Interviewer: The target is a DUF4258 domain-containing protein from Actinomycetes: MISDVIEWDENNLDHACRRLTAVEIEQVISNAASYRRHRRYPDRVLFTDSAHGGKRATVVARYDAGRRRIRPITAWEEP

The starting nanobody is: QVQLVESGGGLVQAGGSLRLSCAASGFTRSPREMNWFRRAPGKEREFVAAILLSRGTLFYTDSVQGRFTISRDHAKNTVSLQMNSLRPEDTAVYYCAAAVLEGSRLNYYWGQGTRVTVSA

The two are predicted to dock like this:
């Protein structure tokens, strides 16, 4: 269970939620036991886990470990 | 002060239709996302449908796709769920939920639910 705060504002809400709802994005992040770091952008992480109804999805977020903030960027359903 | 009030629940025979409404009041900021969830007897609460209010993007769980339609009433802060071709497994308490952006967090507000019973 990740205790970090999921951060939203006008700059990321509409863009991050083009394919998934904010509820689904938060479920994926909350369900994930771990994350992968982005290969090229060290402040970005990927969460892959389940949202409601057994849907699997990947969320890309900016992670500020010092401030304990997770900031969703985009998401998509996995096949 | 914030209130979500569901209405439209009731008893209907299988194959029938029902329209739920969710009226939102007391919000100082408009919700960004409106959701319908349901909880059937002996089961966990599950997602049913959502509308993202900035663009009107619609989402549905697979079991209701093609049968249920979420829509925004032209009256502001009102969202409806049209439920067609109802089945006994749609029997549940249906909850409206609103996500509001407050500071840097989405805060969720829940209604008390409206009961839908679908008889064979």
């Amino acid at each position: 269970m990740i205790s970090d705060v999921i951060e939203w504002d006008e700059n990321n809400l509409d863009h991050a939620c083009r394919r998934l709802t904010a509820v689904e994005i938060e479920q994926v992040i909350s369900n994930a036991a771990s994350y992968r770091r982005h290969r090229r952008y060290p402040d970005r992480v990927l969460f892959t886990d389940s949202a409601h109804g057994g849907k699997r999805a990947t969320v890309v977020a900016r992670y500020d470990a010092g401030r304990r903030r997770i900031r969703p960027i985009t998401a998509w359903e996995e096949p | 002060q914030v209130q979500l009030v569901e209405s439209g629940g009731g008893l209907v025979q299988a194959g029938g239709s029902l329209r739920l409404s969710c009226a939102a009041s007391g919000f100082t900021r408009s919700p960004r996302e409106m959701n319908w969830f349901r909880r059937a007897p002996g089961k966990e609460r599950e997602f049913v449908a959502a509308i993202l209010l900035s663009r009107g993007t619609l989402f549905y769980t697979d079991s209701v796709q093609g049968r249920f339609t979420i829509s925004r009433d032209h009256a502001k802060n009102t969202v409806s769920l049209q439920m067609n071709s109802l089945r006994p497994e749609d029997t549940a308490v249906y909850y409206c939920a609103a996500a509001v952006l407050e500071g840097s967090r989405l805060n969720y507000y829940w209604g008390q639910g409206t009961r839908v019973t679908v008889s064979a």

Designer: Every structure and every effect on binding described here comes from computation, not from experiment.

Interviewer: Is L52P, in the binder's CDR2, bad news for binding?

Designer: Yes, it's predicted to be bad news. Leu52 rests against the target's Cys17 and Thr21, and with proline the complex cannot be modelled reliably. Proline may reach that patch poorly or strain the loop.

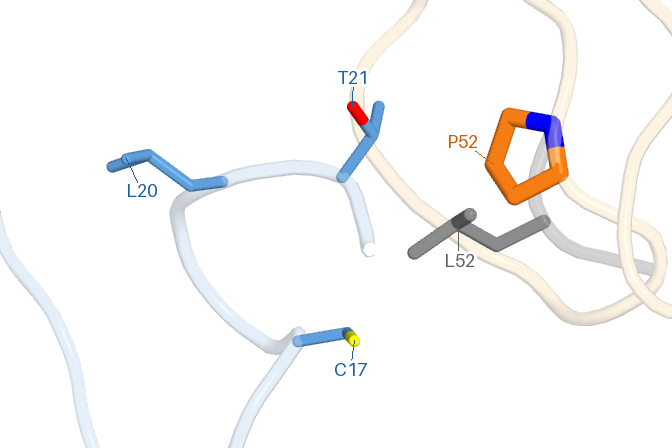
L52P, with the old side chain gray, the new one orange, and target Cys17, Leu20 and Thr21 blue. Only one of the repeated predictions is pictured each time, with dashes for its possible hydrogen bonds; the text follows the consensus of the predictions, so the two can differ.

Interviewer: What's L101Y, in CDR3, likely to do to binding?

Designer: Likely diminish it greatly. Leu101 lies against the target's Trp8 and Asp9, while the variant has no dependable placement. A rigid phenol ring may be too bulky here.

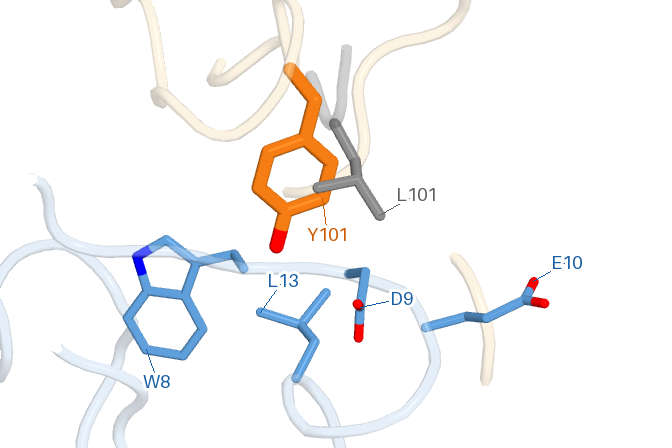
L101Y beside target Trp8, Asp9, Glu10 and Leu13.

Interviewer: Say what R55D, in CDR2, does to the interaction.

Designer: It loosens the predicted interaction. Arg55 touches the target's Arg18 despite their like charges, so reversal might seem helpful, yet no trustworthy arrangement emerges. Perhaps the target's nearby Asp14 repels the aspartate.

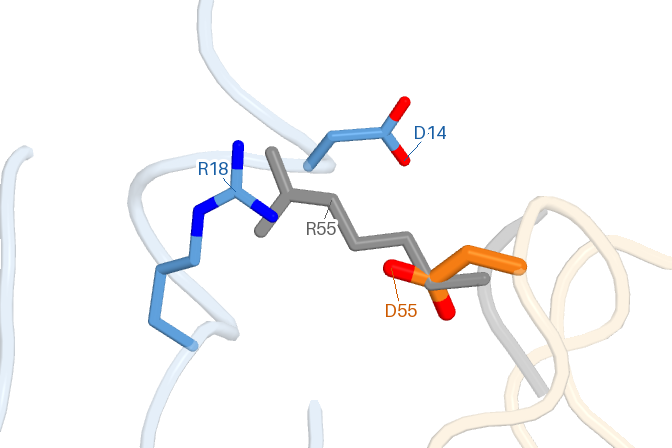
R55D with target Asp14 and Arg18.

Interviewer: Is L106F, in CDR3, bad news?

Designer: Yes, binding is expected to weaken. Leu106 contacts the target's Trp8. Phenylalanine keeps the hydrophobic character but leaves the docking uncertain, possibly because its shape fits less well.

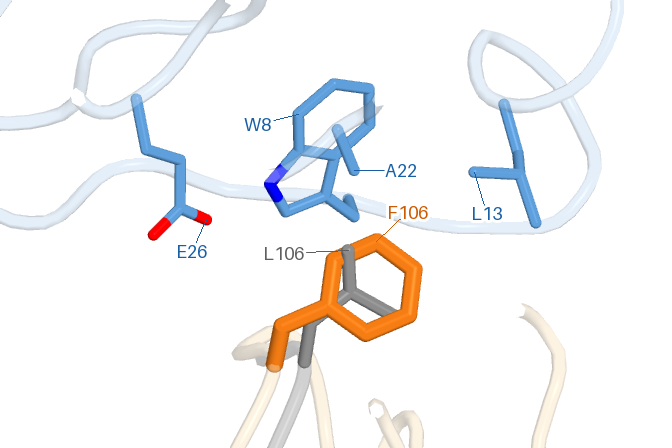
L106F among target Trp8, Leu13, Ala22 and Glu26.

Interviewer: What's F59W, in CDR2, likely to do?

Designer: Likely diminish binding. Phe59 lies across the target's Arg19, Leu20 and Thr21. The tryptophan variant cannot be placed with confidence, and its larger ring may not fit against that loop.

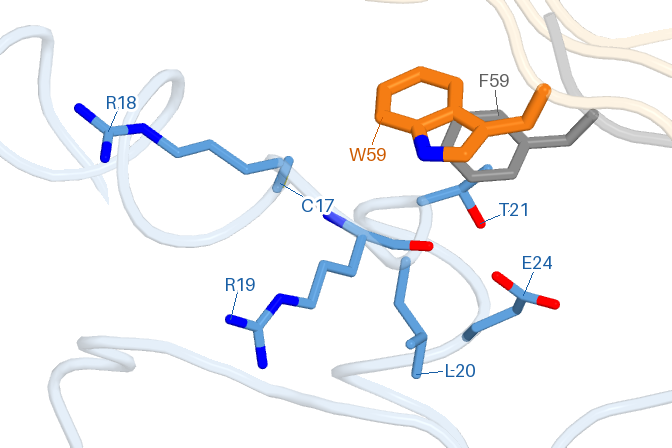
F59W near target Arg19, Leu20 and Thr21.

Interviewer: Say what R55S does to the interaction.

Designer: Nothing notable; the modelled interaction holds. Serine gives up the target's Arg18 without finding a lasting partner, and the binder's Leu52 leaves target Thr21. Arg55 seems dispensable, but the parent stays unchanged.

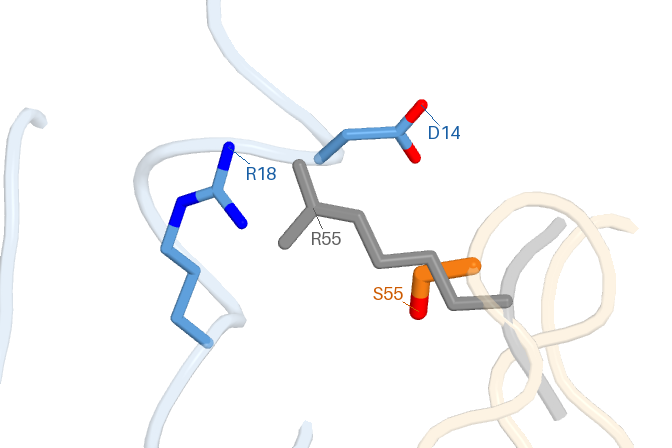
R55S with target Asp14 and Arg18.

Interviewer: Is L52F bad news for binding?

Designer: No, neither good nor bad in the prediction. The ring keeps the target's Cys17 and exchanges Thr21 for Leu13 and Asp14, while the binder's framework Phe37 gains target His52. One hydrophobic fit apparently replaces another, and the parent keeps leucine.

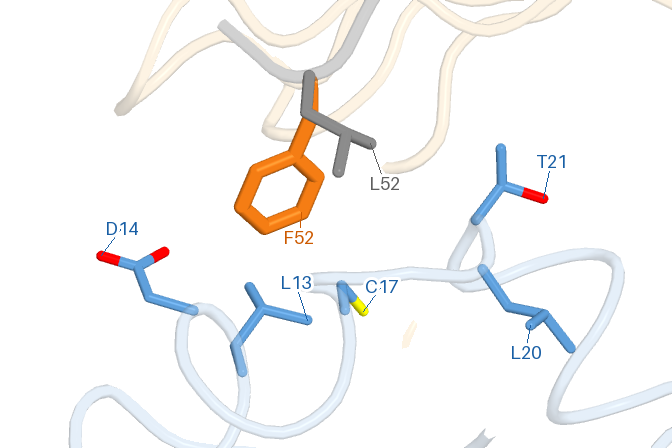
L52F beside target Leu13, Asp14, Cys17 and Thr21.

Interviewer: What's L101I likely to do?

Designer: Likely nothing. Isoleucine retains the target's Asp9 but loses Trp8. A branched hydrophobic side chain of the same size appears sufficient, though the substitution isn't carried forward.

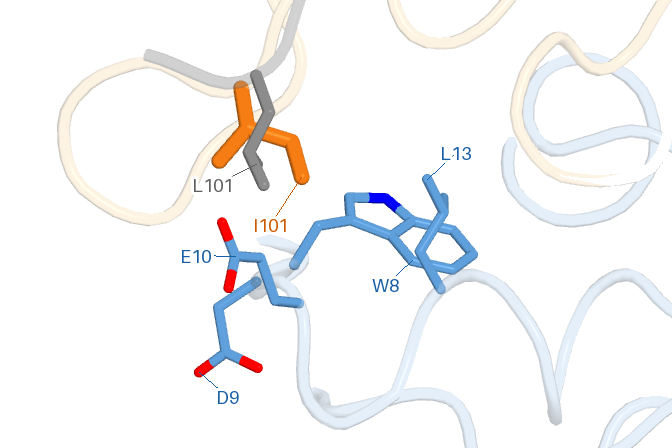
L101I with target Trp8, Asp9, Glu10 and Leu13.

Interviewer: Say what L101N does to the interaction.

Designer: It's predicted to loosen it sharply. Leucine's packing against target Trp8 and Asp9 gives way to an unresolved complex. Asparagine is similar in size, so its polarity is the probable problem.

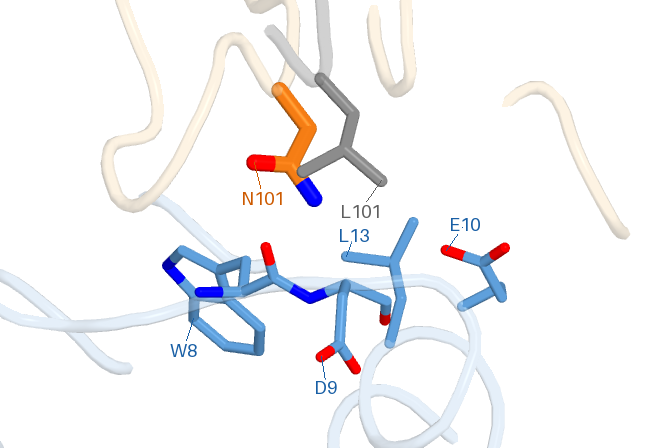
L101N near target Trp8, Asp9, Glu10 and Leu13.

Interviewer: Is S54R, in CDR2, bad news?

Designer: No, it's good news for predicted binding. Serine hydrogen-bonds to the target's Asp14, whereas arginine forms a salt bridge with its Glu10. A long, positive side chain seems to suit this acidic patch. This variant becomes the parent.

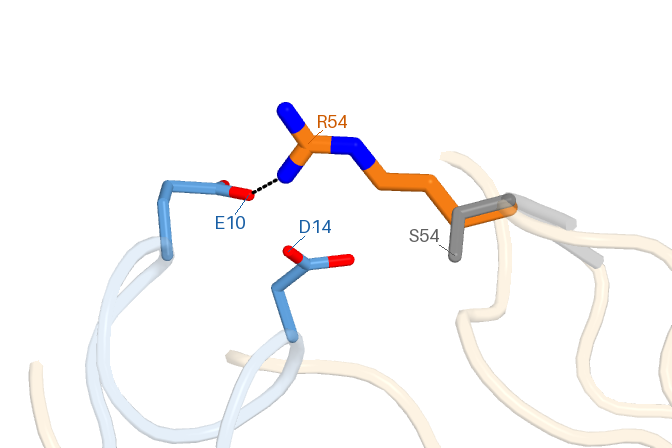
S54R with target Glu10 and Asp14.

Interviewer: What's Y108L, in CDR3, likely to do?

Designer: Likely enhance binding. Tyrosine sits against the target's Val23, which leucine only grazes. However, the binder's Glu33 now meets that valine, and its Leu106 shifts from target Trp8 to Ala22. The smaller side chain may let these residues settle against the helix. The parent now carries S54R+Y108L.

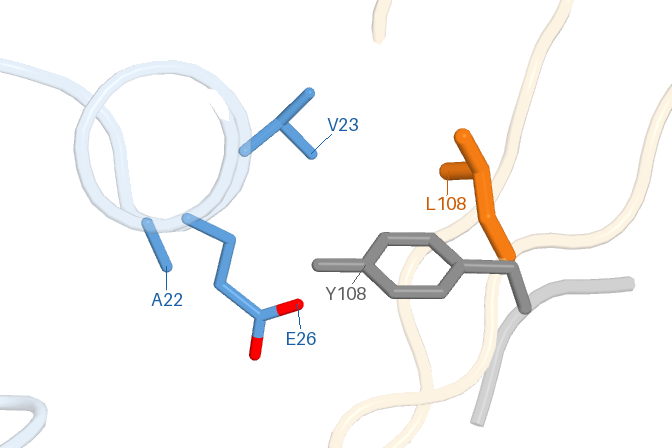
Y108L beside target Ala22, Val23 and Glu26.

Interviewer: Say what L101F does to the interaction.

Designer: It greatly loosens the computed interaction. No credible arrangement replaces leucine's contacts with target Trp8 and Asp9. Since tyrosine also fares badly, the ring itself looks unsuitable, with or without a hydroxyl.

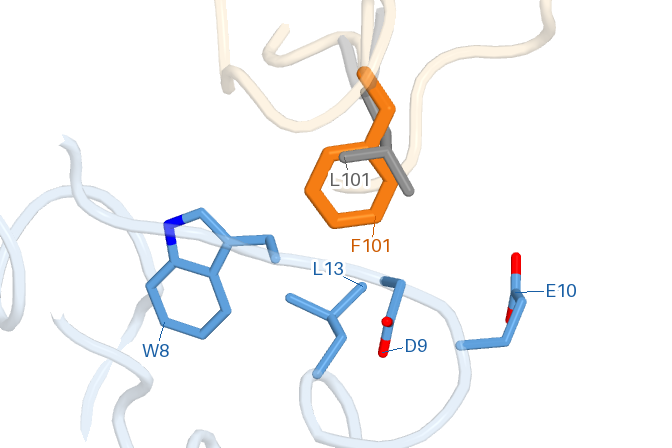
L101F among target Trp8, Asp9, Glu10 and Leu13.

Interviewer: Is R32Q, in CDR1, bad news?

Designer: No, predicted binding is about the same. Glutamine keeps arginine's contact with target Leu13 but loses the salt bridge to Glu10. The binder's Arg54 gains one with target Asp14, which may compensate. The parent stands.

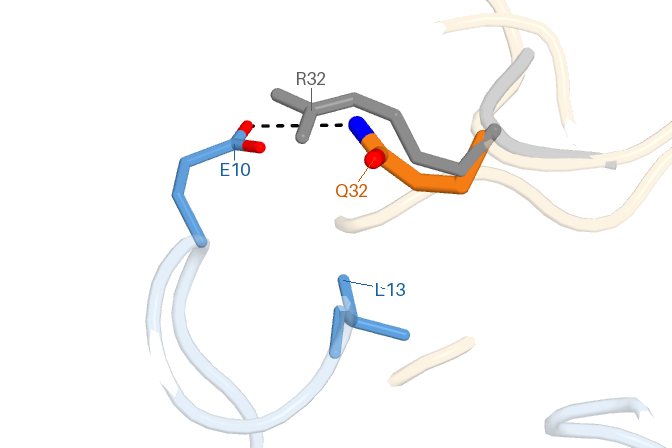
R32Q with target Glu10 and Leu13.

Interviewer: What's F59Q likely to do?

Designer: Likely diminish binding. The ring's packing across target Arg19, Leu20 and Thr21 is traded for a hydrogen bond to the Arg18 backbone. The binder's Glu33 moves from target Val23 to Thr21, and its Leu106 regains target Trp8. These changes apparently cannot replace a broad nonpolar face.

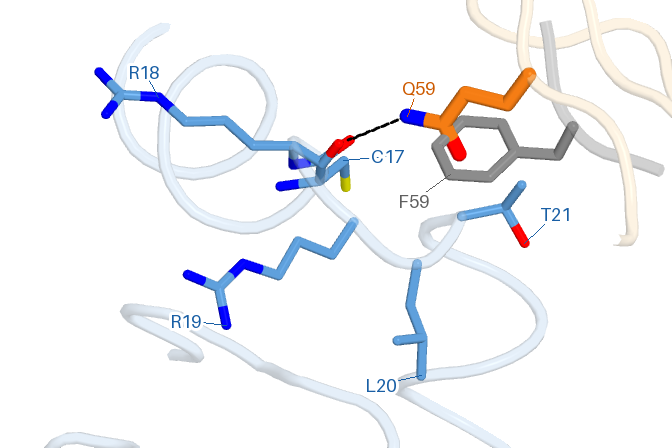
F59Q near target Arg18, Arg19, Leu20 and Thr21.

Interviewer: Say what R32F does to the interaction.

Designer: It tightens the predicted interaction. Phenylalanine gives up the salt bridge to target Glu10, keeps Leu13, and adds Cys17 and Ala22. The binder's Glu33 shifts its packing from target Ala22 to Thr21, and its Arg54 takes over from Arg55 in pairing with target Asp14. That Arg54 bridge also appears with R32Q, without a net benefit, so the ring's hydrophobic contacts are the more plausible cause. R32F joins the parent.

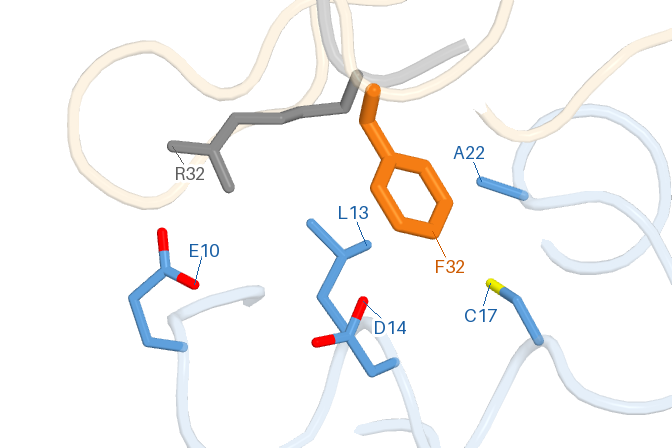
R32F among target Glu10, Leu13, Cys17 and Ala22.

Interviewer: Is L106R bad news for binding?

Designer: Yes, it's predicted to be very bad news. Arginine leaves the target's Ala22 for Trp8 and Glu26, forming a salt bridge with the latter. The binder's Leu108 gains target Val23, but its Glu33 slips from that valine to Ala22, and its Phe32 loses target Cys17. Accommodating the long, charged side chain seems to cost more than the bridge returns.

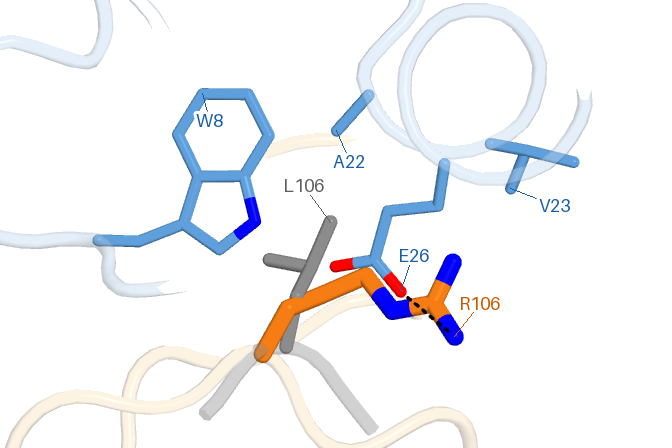
L106R beside target Trp8, Ala22, Val23 and Glu26.

Interviewer: Which variant ranks highest overall?

Designer: R32F+S54R+Y108L, which has a confidently modelled interface and is predicted to bind far better than the starting nanobody: QVQLVESGGGLVQAGGSLRLSCAASGFTRSPFEMNWFRRAPGKEREFVAAILLRRGTLFYTDSVQGRFTISRDHAKNTVSLQMNSLRPEDTAVYYCAAAVLEGSRLNLYWGQGTRVTVSA

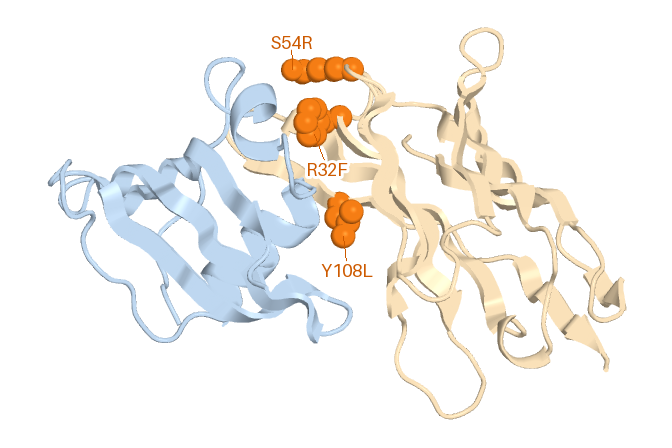
The whole final complex, with the target pale blue, the binder pale orange, and the side chains from R32F+S54R+Y108L as orange spheres.

Interviewer: What does this target want from a binder?

Designer: The predictions favor closely fitted hydrophobic side chains with positive charge alongside. The binder's Phe32 covers the target's helical Leu13, Cys17 and Ala22, with leucine or phenylalanine at binder position 52 also meeting that cysteine. The binder's Arg54 pairs with target Glu10 and Asp14, and its Phe59 covers the target loop from Arg19 to Thr21. In CDR3, they favor leucine or isoleucine at 101, leucine at 106, and leucine over tyrosine at 108.

Other modelled contacts go untested: the binder's Glu33 hydrogen-bonds to the backbone of target Ala22 and Val23, its Ser104 pairs backbone to backbone with target Trp8, and its Phe37 and Phe47 meet target His52.

On the binder, the predictions most strongly disfavor aromatic rings or asparagine at 101 and arginine at 106. They also count against proline at 52, aspartate at 55, tryptophan or glutamine at 59, and phenylalanine at 106.